Target, an ESAT-6-like protein from Streptomycetaceae (possibly one domain of it): MAQGQFTMTAQEMLAFAKQIEEAIGKIEAERTKLISTVSGITGGWQGQAASAYTTLQNRVNEDIAKLKESLTAIKHAIELTTKHYASTEEEQKAMFSSAQG

Starting antibody Fv: VH: EVQLQESGPSLVKPSQTLSLTCSVTGDSKTIYFLSWIRKFPGNKLEYMGYIDDDGDTFYHPSLKSRISITRDTSKNQYYLQLNSVTTEDTATYYCASGTLSVWGAGTTVTVSS VL: DIVLTQSPATLSVTPGDSVSLSCRASQSINRYLHWYQQKSHESPRLLIKYASELASGIPSRFSGSGSGTDFTLSINSVETEDFGMYFCQQSQPYPFTFGGGTKLEIK

Predicted complex (target, then binder):
């Protein structure tokens, strides 16, 4: 037996993947509020101050994009792993049933 | 799953106020903010603005003097008002979820005498 | 405001062909570029989000690539249901803006 035990059902794992998807949505919503608020405040700025702020905003947006990519990858891995376990479970049930003979 | 549907008049006279409603059905918890977008003749799309979960609004600067986006959370409805319309406001109007992942069917509004 | 320039304006292909559509931003938008399909008399349908992430329910023959200013939507083996308009949209700075579109039509 491998070390440790898998304690979550396939249904619980898919619910967790959905929670990750909802979190990604909330991150984008908060980012949108940030960029909209900043745009309203800095709309009249010019010169070096405007350029410096744009550079900082671009870096923040890039970091948020990387976070979303990582969360999406985790969600996808969970979904693929869960489908594999569900398929294997059905194969085991089929083998067990056929042995009744 | 969530569905969005626009409703309102299809014809508005110049100088009047355009008023549209977006009705939300289904899992409304996945709407983090509600956006309005319009598509002009010739396939040009314009993002008009949005209203967020706190009721705060953010408008396209070119529309800020004429636009109002509001909501009624008890009815799961969102509203667009555009004052002092001209023929240049003739377009198909859409509401969409905050990530623009779910769009309404669109409603075509003609501004004409 | 960020200008998104899509090319070509029209692309004529035979079902089964593989195609690429271009979207170029007037300044860097990182990966905040999204692709939509709009068929006649329908609302836009999200295909690709954040440059390369396939939206839920979209066939795997669609893919996106790029970052910064140059982005590509690819369709591997075009099907008859794929003909229509394609738009890119950016969400890095406010206000959000859309490209002028590419029409994909049957040759």
């Amino acid at each position: 037996m491998a070390q440790g035990q898998f304690t979550m059902t396939a249904q619980e794992m898919l619910a967790f993947a959905k929670q990750i998807e909802e979190a990604i949505g909330k991150i984008e919503a908060e980012r949108t509020k940030l960029i909209s608020t900043v745009s309203g405040i800095t709309g009249g700025w010019q010169g070096q101050a405007a350029s410096a702020y744009t550079t900082l905003q671009n870096r923040v947006n890039e970091d948020i994009a990387k976070l979303k990519e990582s969360l999406t990858a985790i969600k996808h891995a969970i979904e693929l792993t869960t489908k594999h376990y569900a398929s294997t479970e059905e194969e085991q049930k089929a083998m067990f049933s056929s042995a009744q003979g | 799953e969530v569905q969005l549907q626009e409703s309102g008049p299809s014809l508005v006279k110049p100088s009047q106020t355009l008023s549209l409603t977006c009705s939300v059905t289904g899992d409304s918890k996945t709407i983090y903010f509600l956006s309005w977008i319009r598509k002009f003749p010739g396939n040009k799309l314009e993002y008009m603005g949005y209203i967020d979960d706190d009721g705060d609004t953010f408008y396209h600067p070119s529309l800020k003097s004429r636009i109002s986006i509001t909501r009624d959370t008890s009815k799961n409805q969102y509203y667009l008002q555009l004052n002092s319309v001209t023929t240049e406001d003739t377009a198909t109007y859409y509401c969409a979820s905050g990530t623009l992942s779910v769009w309404g069917a669109g409603t075509t509004v003609t501004v004409s005498s | 405001d960020i200008v998104l320039t899509q090319s070509p304006a029209t692309l004529s292909v035979t079902p089964g062909d593989s195609v690429s559509l271009s979207c170029r931003a007037s300044q860097s938008i990182n990966r905040y570029l999204h692709w939509y399909q709009q068929k006649s008399h329908e609302s836009p349908r999200l295909l690709i989000k954040y440059a390369s992430e396939l939206a839920s329910g979209i066939p795997s023959r669609f893919s996106g690539s790029g970052s910064g200013t140059d982005f590509t939507l690819s369709i591997n083996s075009v099907e008859t249901e794929d003909f229509g308009m394609y738009f890119c949209q950016q969400s890095q700075p406010y206000p959000f803006t859309f490209g002028g579109g590419t029409k994909l039509e049957i040759k």

The site is helical, spanning target E22 to S39 and Q57 to E69. VH meets the first stretch, and VL touches both. Numbering is sequential along each chain, and residues without a VH or VL label are the target's. All structures and outcomes here are computed, not measured. The starting Fv is the first working design.

## Candidate 1

VH Y32→R, in CDR-H1, ranks far lower. The tyrosine lies against G25, K26 and A29 and hydrogen-bonds to the E22 backbone. Arginine yields no reliable pose, perhaps because it replaces a flat ring with a positive charge beside K26.

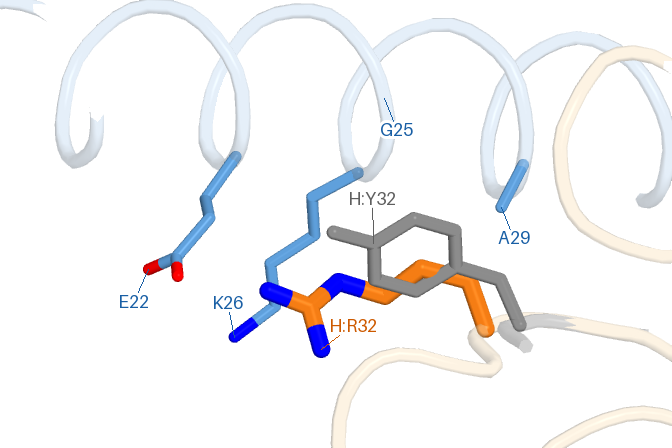
VH Y32→R near target E22, G25, K26 and A29, with the old side chain gray, the new one orange and target residues blue. Here and below, any dashes link polar atoms that lie close in one sampled model; the text goes by what most predictions agree on, which may be fewer bonds.

## Candidate 2

VH Y32→I also makes a much poorer predicted binder, with an uncertain pose. Isoleucine is uncharged, so the likelier shared cause is losing tyrosine's broad ring and hydroxyl.

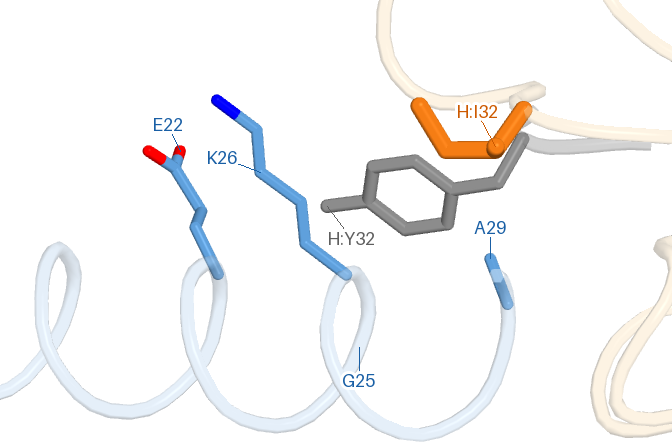
VH Y32→I, laid onto the earlier pose, with target E22, G25, K26 and A29.

## Candidate 3

VH F33→W, in CDR-H1, underperforms in silico. Phenylalanine rests on A29 and T32. The larger indole may not fit there, though the model cannot place the complex well enough to tell.

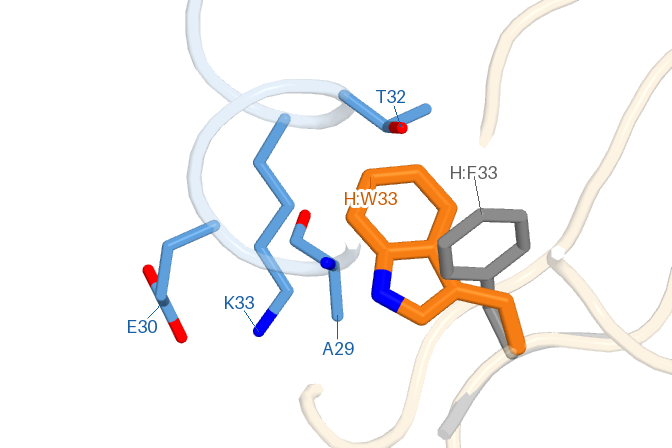
VH F33→W, laid onto the earlier pose, with target A29, E30, T32 and K33.

## Candidate 4

VL P93→Q, in CDR-L3, ranks higher and becomes the working design. Both residues only graze I35 and Q57, so the changes lie nearby. VL Q92 gains a hydrogen bond to N61 and loses its backbone bond to R31, the VL Y94 backbone bonds to S39, and VL F96 leaves T32. Removing the rigid proline plausibly lets the loop resettle.

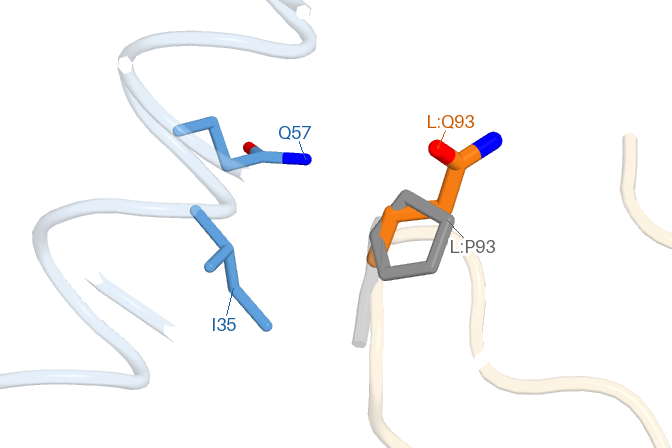
VL P93→Q with target I35 and Q57.

## Candidate 5

With VL S91→Y, in CDR-L3, the Fv is expected to be a weaker binder. Serine hydrogen-bonds to R31 through both backbone and side chain, and tyrosine keeps only the backbone bond. It adds packing on E28, and VH D27 pairs with K18, but VL Y94 loses I35, S36 and S39. The bulky ring may disturb the loop.

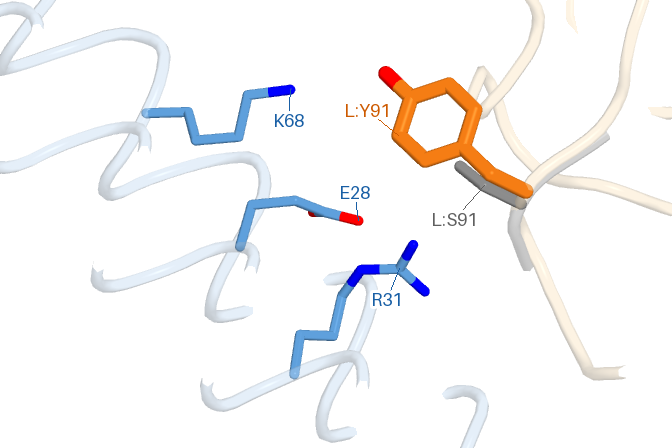
VL S91→Y with target E28, R31 and K68.

## Candidate 6

VL S91→E ranks lower too. Glutamate could in principle pair with R31, yet only the backbone bond survives. VL Y94 loses I35, while VL Y50 gains E28 and VL F96 regains T32. The position seems to need a short side chain for its second bond.

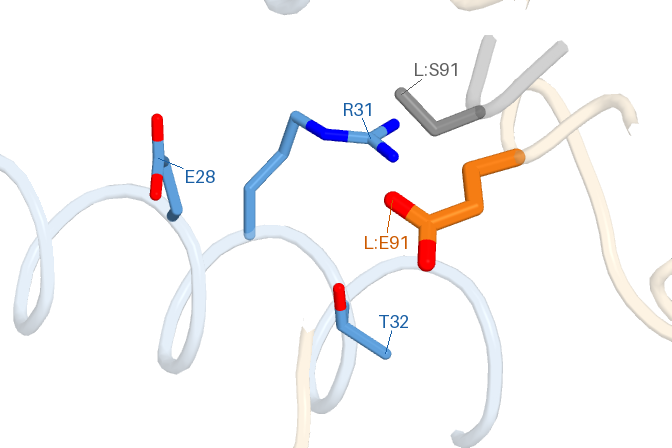
VL S91→E with target E28, R31 and T32.

## Candidate 7

VH F33→I with VL Q92→N ranks about level and is not kept. Isoleucine covers A29 and T32 as phenylalanine does. The shorter asparagine keeps the bonds to N61 but no longer reaches N58. Elsewhere, VL K49 pairs with E21 and VL F96 meets T32, while VL Y94 loses I35 and S39. Gains and losses may cancel.

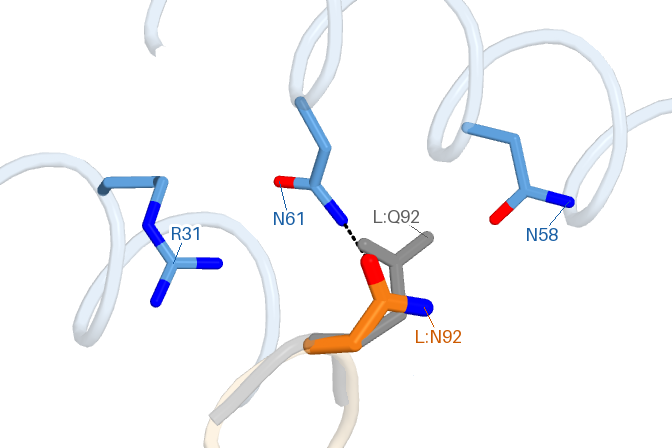
VL Q92→N with target R31, N58 and N61.

## Candidate 8

VH Y50→R and VL Y50→L, in CDR-H2 and CDR-L2, together underperform badly in silico. The VH tyrosine packs against T32 and S36 and bonds to S36, and the VL tyrosine supports and bonds to K68. With both gone there is no dependable pose, and neither edit can be singled out.

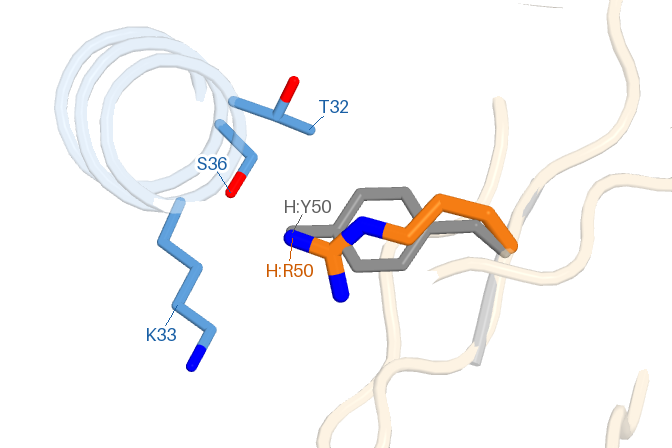
VH Y50→R, laid onto the earlier pose, with target T32, K33 and S36.

## Candidate 9

VH F33→I with VL N30→Q, in CDR-L1, gives a better predicted binder, and both edits carry forward. Isoleucine again holds A29 and T32. Where asparagine only brushes E62 and A65, the longer glutamine hydrogen-bonds to the N58 backbone. That bond may help, but neither edit is tested alone.

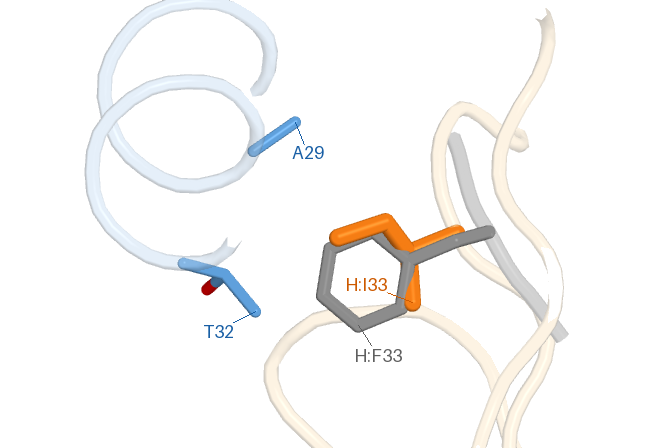
VH F33→I with target A29 and T32.

## Candidate 10

VL Y32→N, in CDR-L1, is expected to be a far weaker binder. Tyrosine spans both helical stretches, lying against R31, N61 and A65 and bonding to target backbone. Asparagine scarcely reaches R31. Hydrogen bonds from VL Q30, VL Y50 and the VL S91 backbone also vanish, and a new salt bridge from VL E53 to K68 does not compensate. The ring appears to brace this whole region.

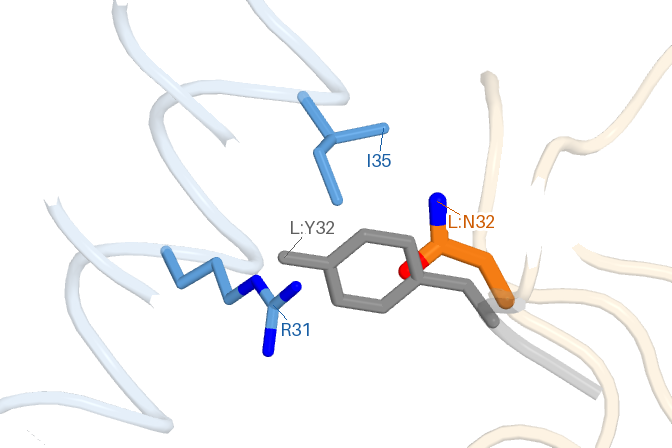
VL Y32→N, with the old binder laid onto the new pose, near target R31 and I35.

## Candidate 11

VL S91→Y, now on the updated working design, ranks lower again. It once more trades the side-chain bond to R31 for packing on E28, but this time VL Y50 shifts from K68 to A65. The lost R31 bond is common to both attempts and may be the main cost.

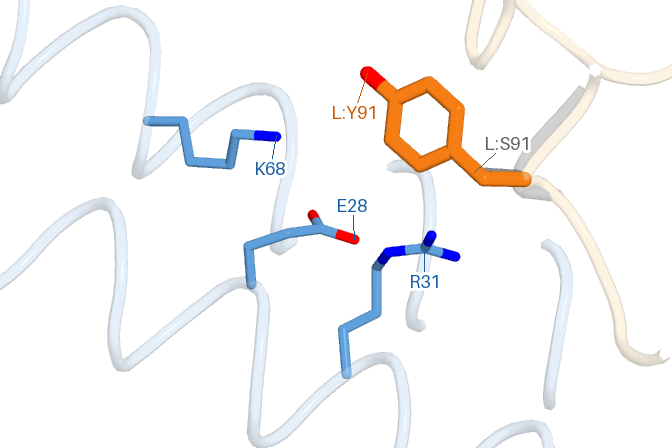
VL S91→Y with target E28, R31 and K68.

## Candidate 12

VH T99→Y, in CDR-H3, leaves the ranking essentially unchanged and is set aside. Tyrosine keeps threonine's contact with E28 and adds G25, while VL Y94 gains packing on S39. The extra contact brings no evident benefit.

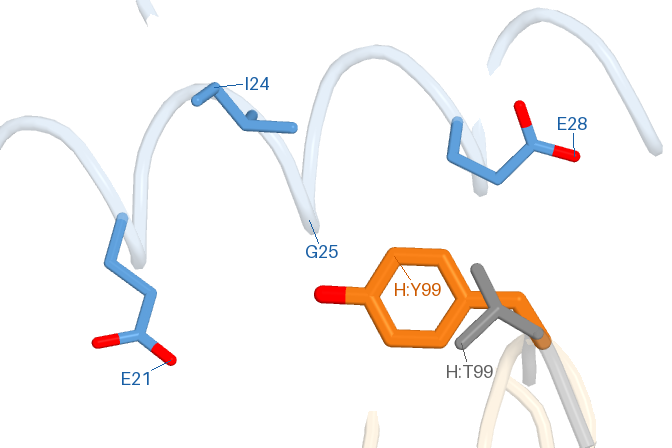
VH T99→Y with target E21, I24, G25 and E28.

## Candidate 13

VL Y94→M, in CDR-L3, outperforms the working design in silico and replaces it. Methionine keeps the packing on I35 and S36, but the backbone bond to S39 goes. A flexible nonpolar chain may fit I35 more comfortably, though the contacts alone do not explain the gain.

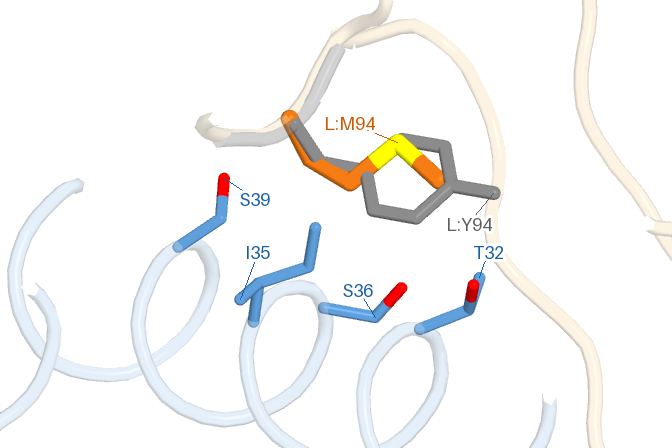
VL Y94→M with target T32, I35, S36 and S39.

## Candidate 14

VH D54→W, in CDR-H2, ranks much lower. Aspartate forms a salt bridge with K33, which the bulky, neutral tryptophan cannot replace. No trustworthy pose emerges.

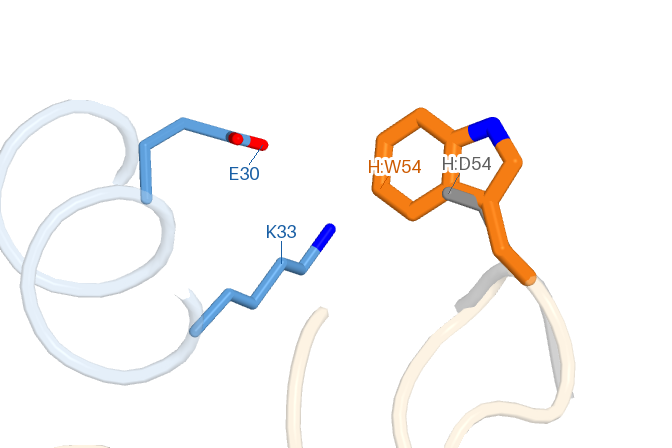
VH D54→W, laid onto the earlier pose, with target E30 and K33.

## Candidate 15

VH I33→L with VL S91→T performs about the same in silico, so neither is kept. Leucine holds A29 and T32 and adds K33, and VL F96 gains T32 and I35. Threonine preserves both bonds to R31, consistent with a short hydroxyl side chain suiting that spot.

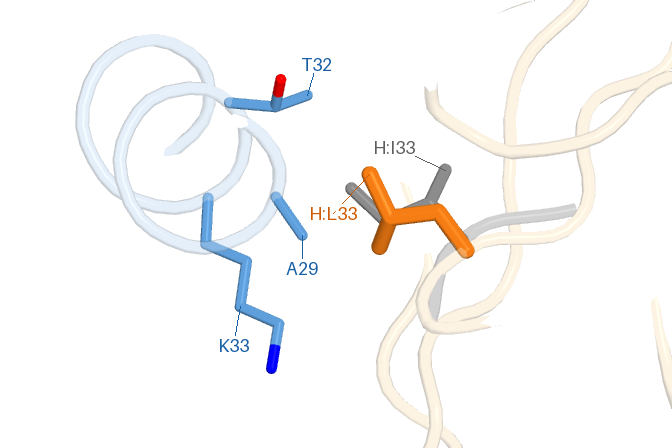
VH I33→L with target A29, T32 and K33.

## Candidate 16

VL R31→K, in CDR-L1, is a comparable predicted binder, and arginine stays. Both form a salt bridge with E69, suggesting that the charge matters more than the group carrying it.

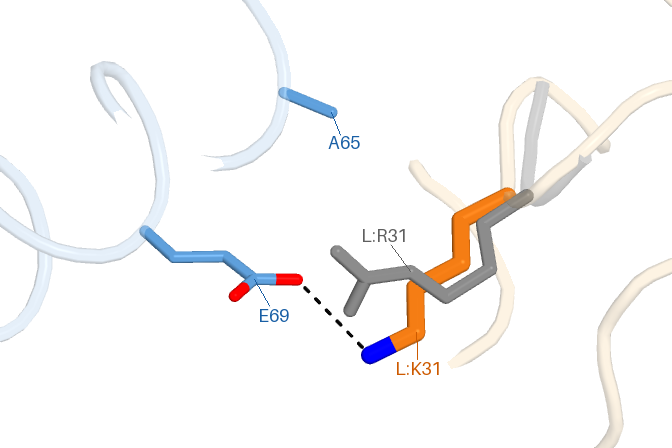
VL R31→K with target A65 and E69.

## Candidate 17

VH Y50→H ranks about the same and is not adopted. The smaller ring keeps the hydrogen bond to S36 but loses the packing on T32 and S36. VL F96 gains I35, and VH D27 no longer sits close to the like-charged E22, which may offset that loss.

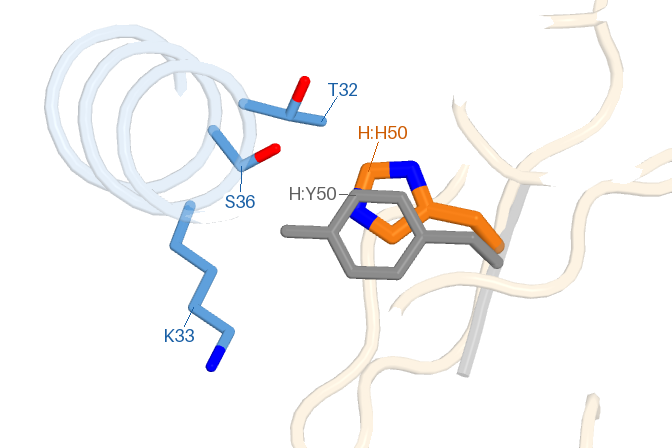
VH Y50→H with target T32, K33 and S36.

## Candidate 18

VH D54→Y is a far poorer predicted binder. The K33 salt bridge disappears, and tyrosine finds no stable contact. The pose shifts and VH I33 loses T32, although VH D27 also moves away from E22. As with tryptophan, lost charge, added bulk or both could be responsible.

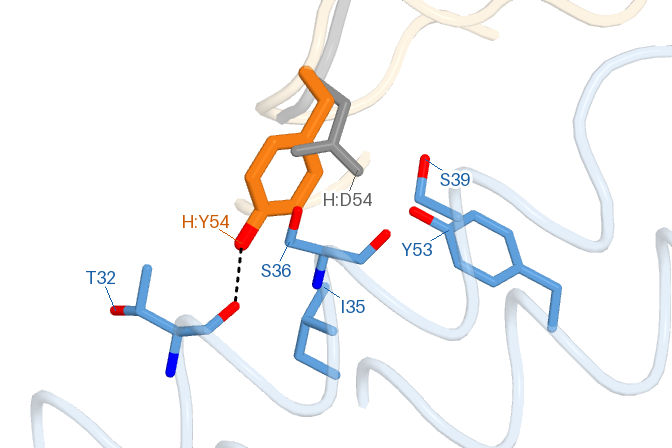
VH D54→Y, with the old binder laid onto the new pose, near target T32, I35, S36, S39 and Y53.

## The resulting design

Candidate 13 is the best overall, carrying VH F33→I and VL N30→Q, P93→Q and Y94→M. It ranks far above the start, with a confidently modelled interface.

Final sequences: VH: EVQLQESGPSLVKPSQTLSLTCSVTGDSKTIYILSWIRKFPGNKLEYMGYIDDDGDTFYHPSLKSRISITRDTSKNQYYLQLNSVTTEDTATYYCASGTLSVWGAGTTVTVSS VL: DIVLTQSPATLSVTPGDSVSLSCRASQSIQRYLHWYQQKSHESPRLLIKYASELASGIPSRFSGSGSGTDFTLSINSVETEDFGMYFCQQSQQMPFTFGGGTKLEIK

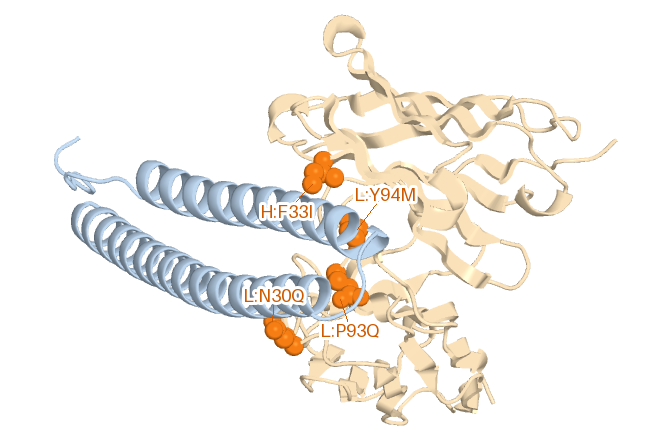
The final complex, with the target pale blue, the binder pale orange and side chains that differ from the start as orange spheres.

## What this target wants

The predictions favor two tyrosine anchors, VH Y32 against K26 and A29, and VL Y32 across R31, N61 and A65. They also favor aspartate at VH 54, which joins VH D53 in pairing with K33, and a short hydroxyl side chain at VL 91 for R31.

Around these, the preferred design has a medium-sized hydrophobic residue at VH 33 for A29 and T32, methionine at VL 94 for I35 and S36, and glutamine instead of proline at VL 93. Glutamines at VL 30 and VL 92 bond to the helix around N58. Either arginine or lysine at VL 31 serves E69, and either tyrosine or histidine at VH 50 serves S36.

The models argue against replacing either anchor, putting large aromatics at VH 54, tryptophan at VH 33, or tyrosine or glutamate at VL 91, and changing VH Y50 to arginine together with VL Y50 to leucine.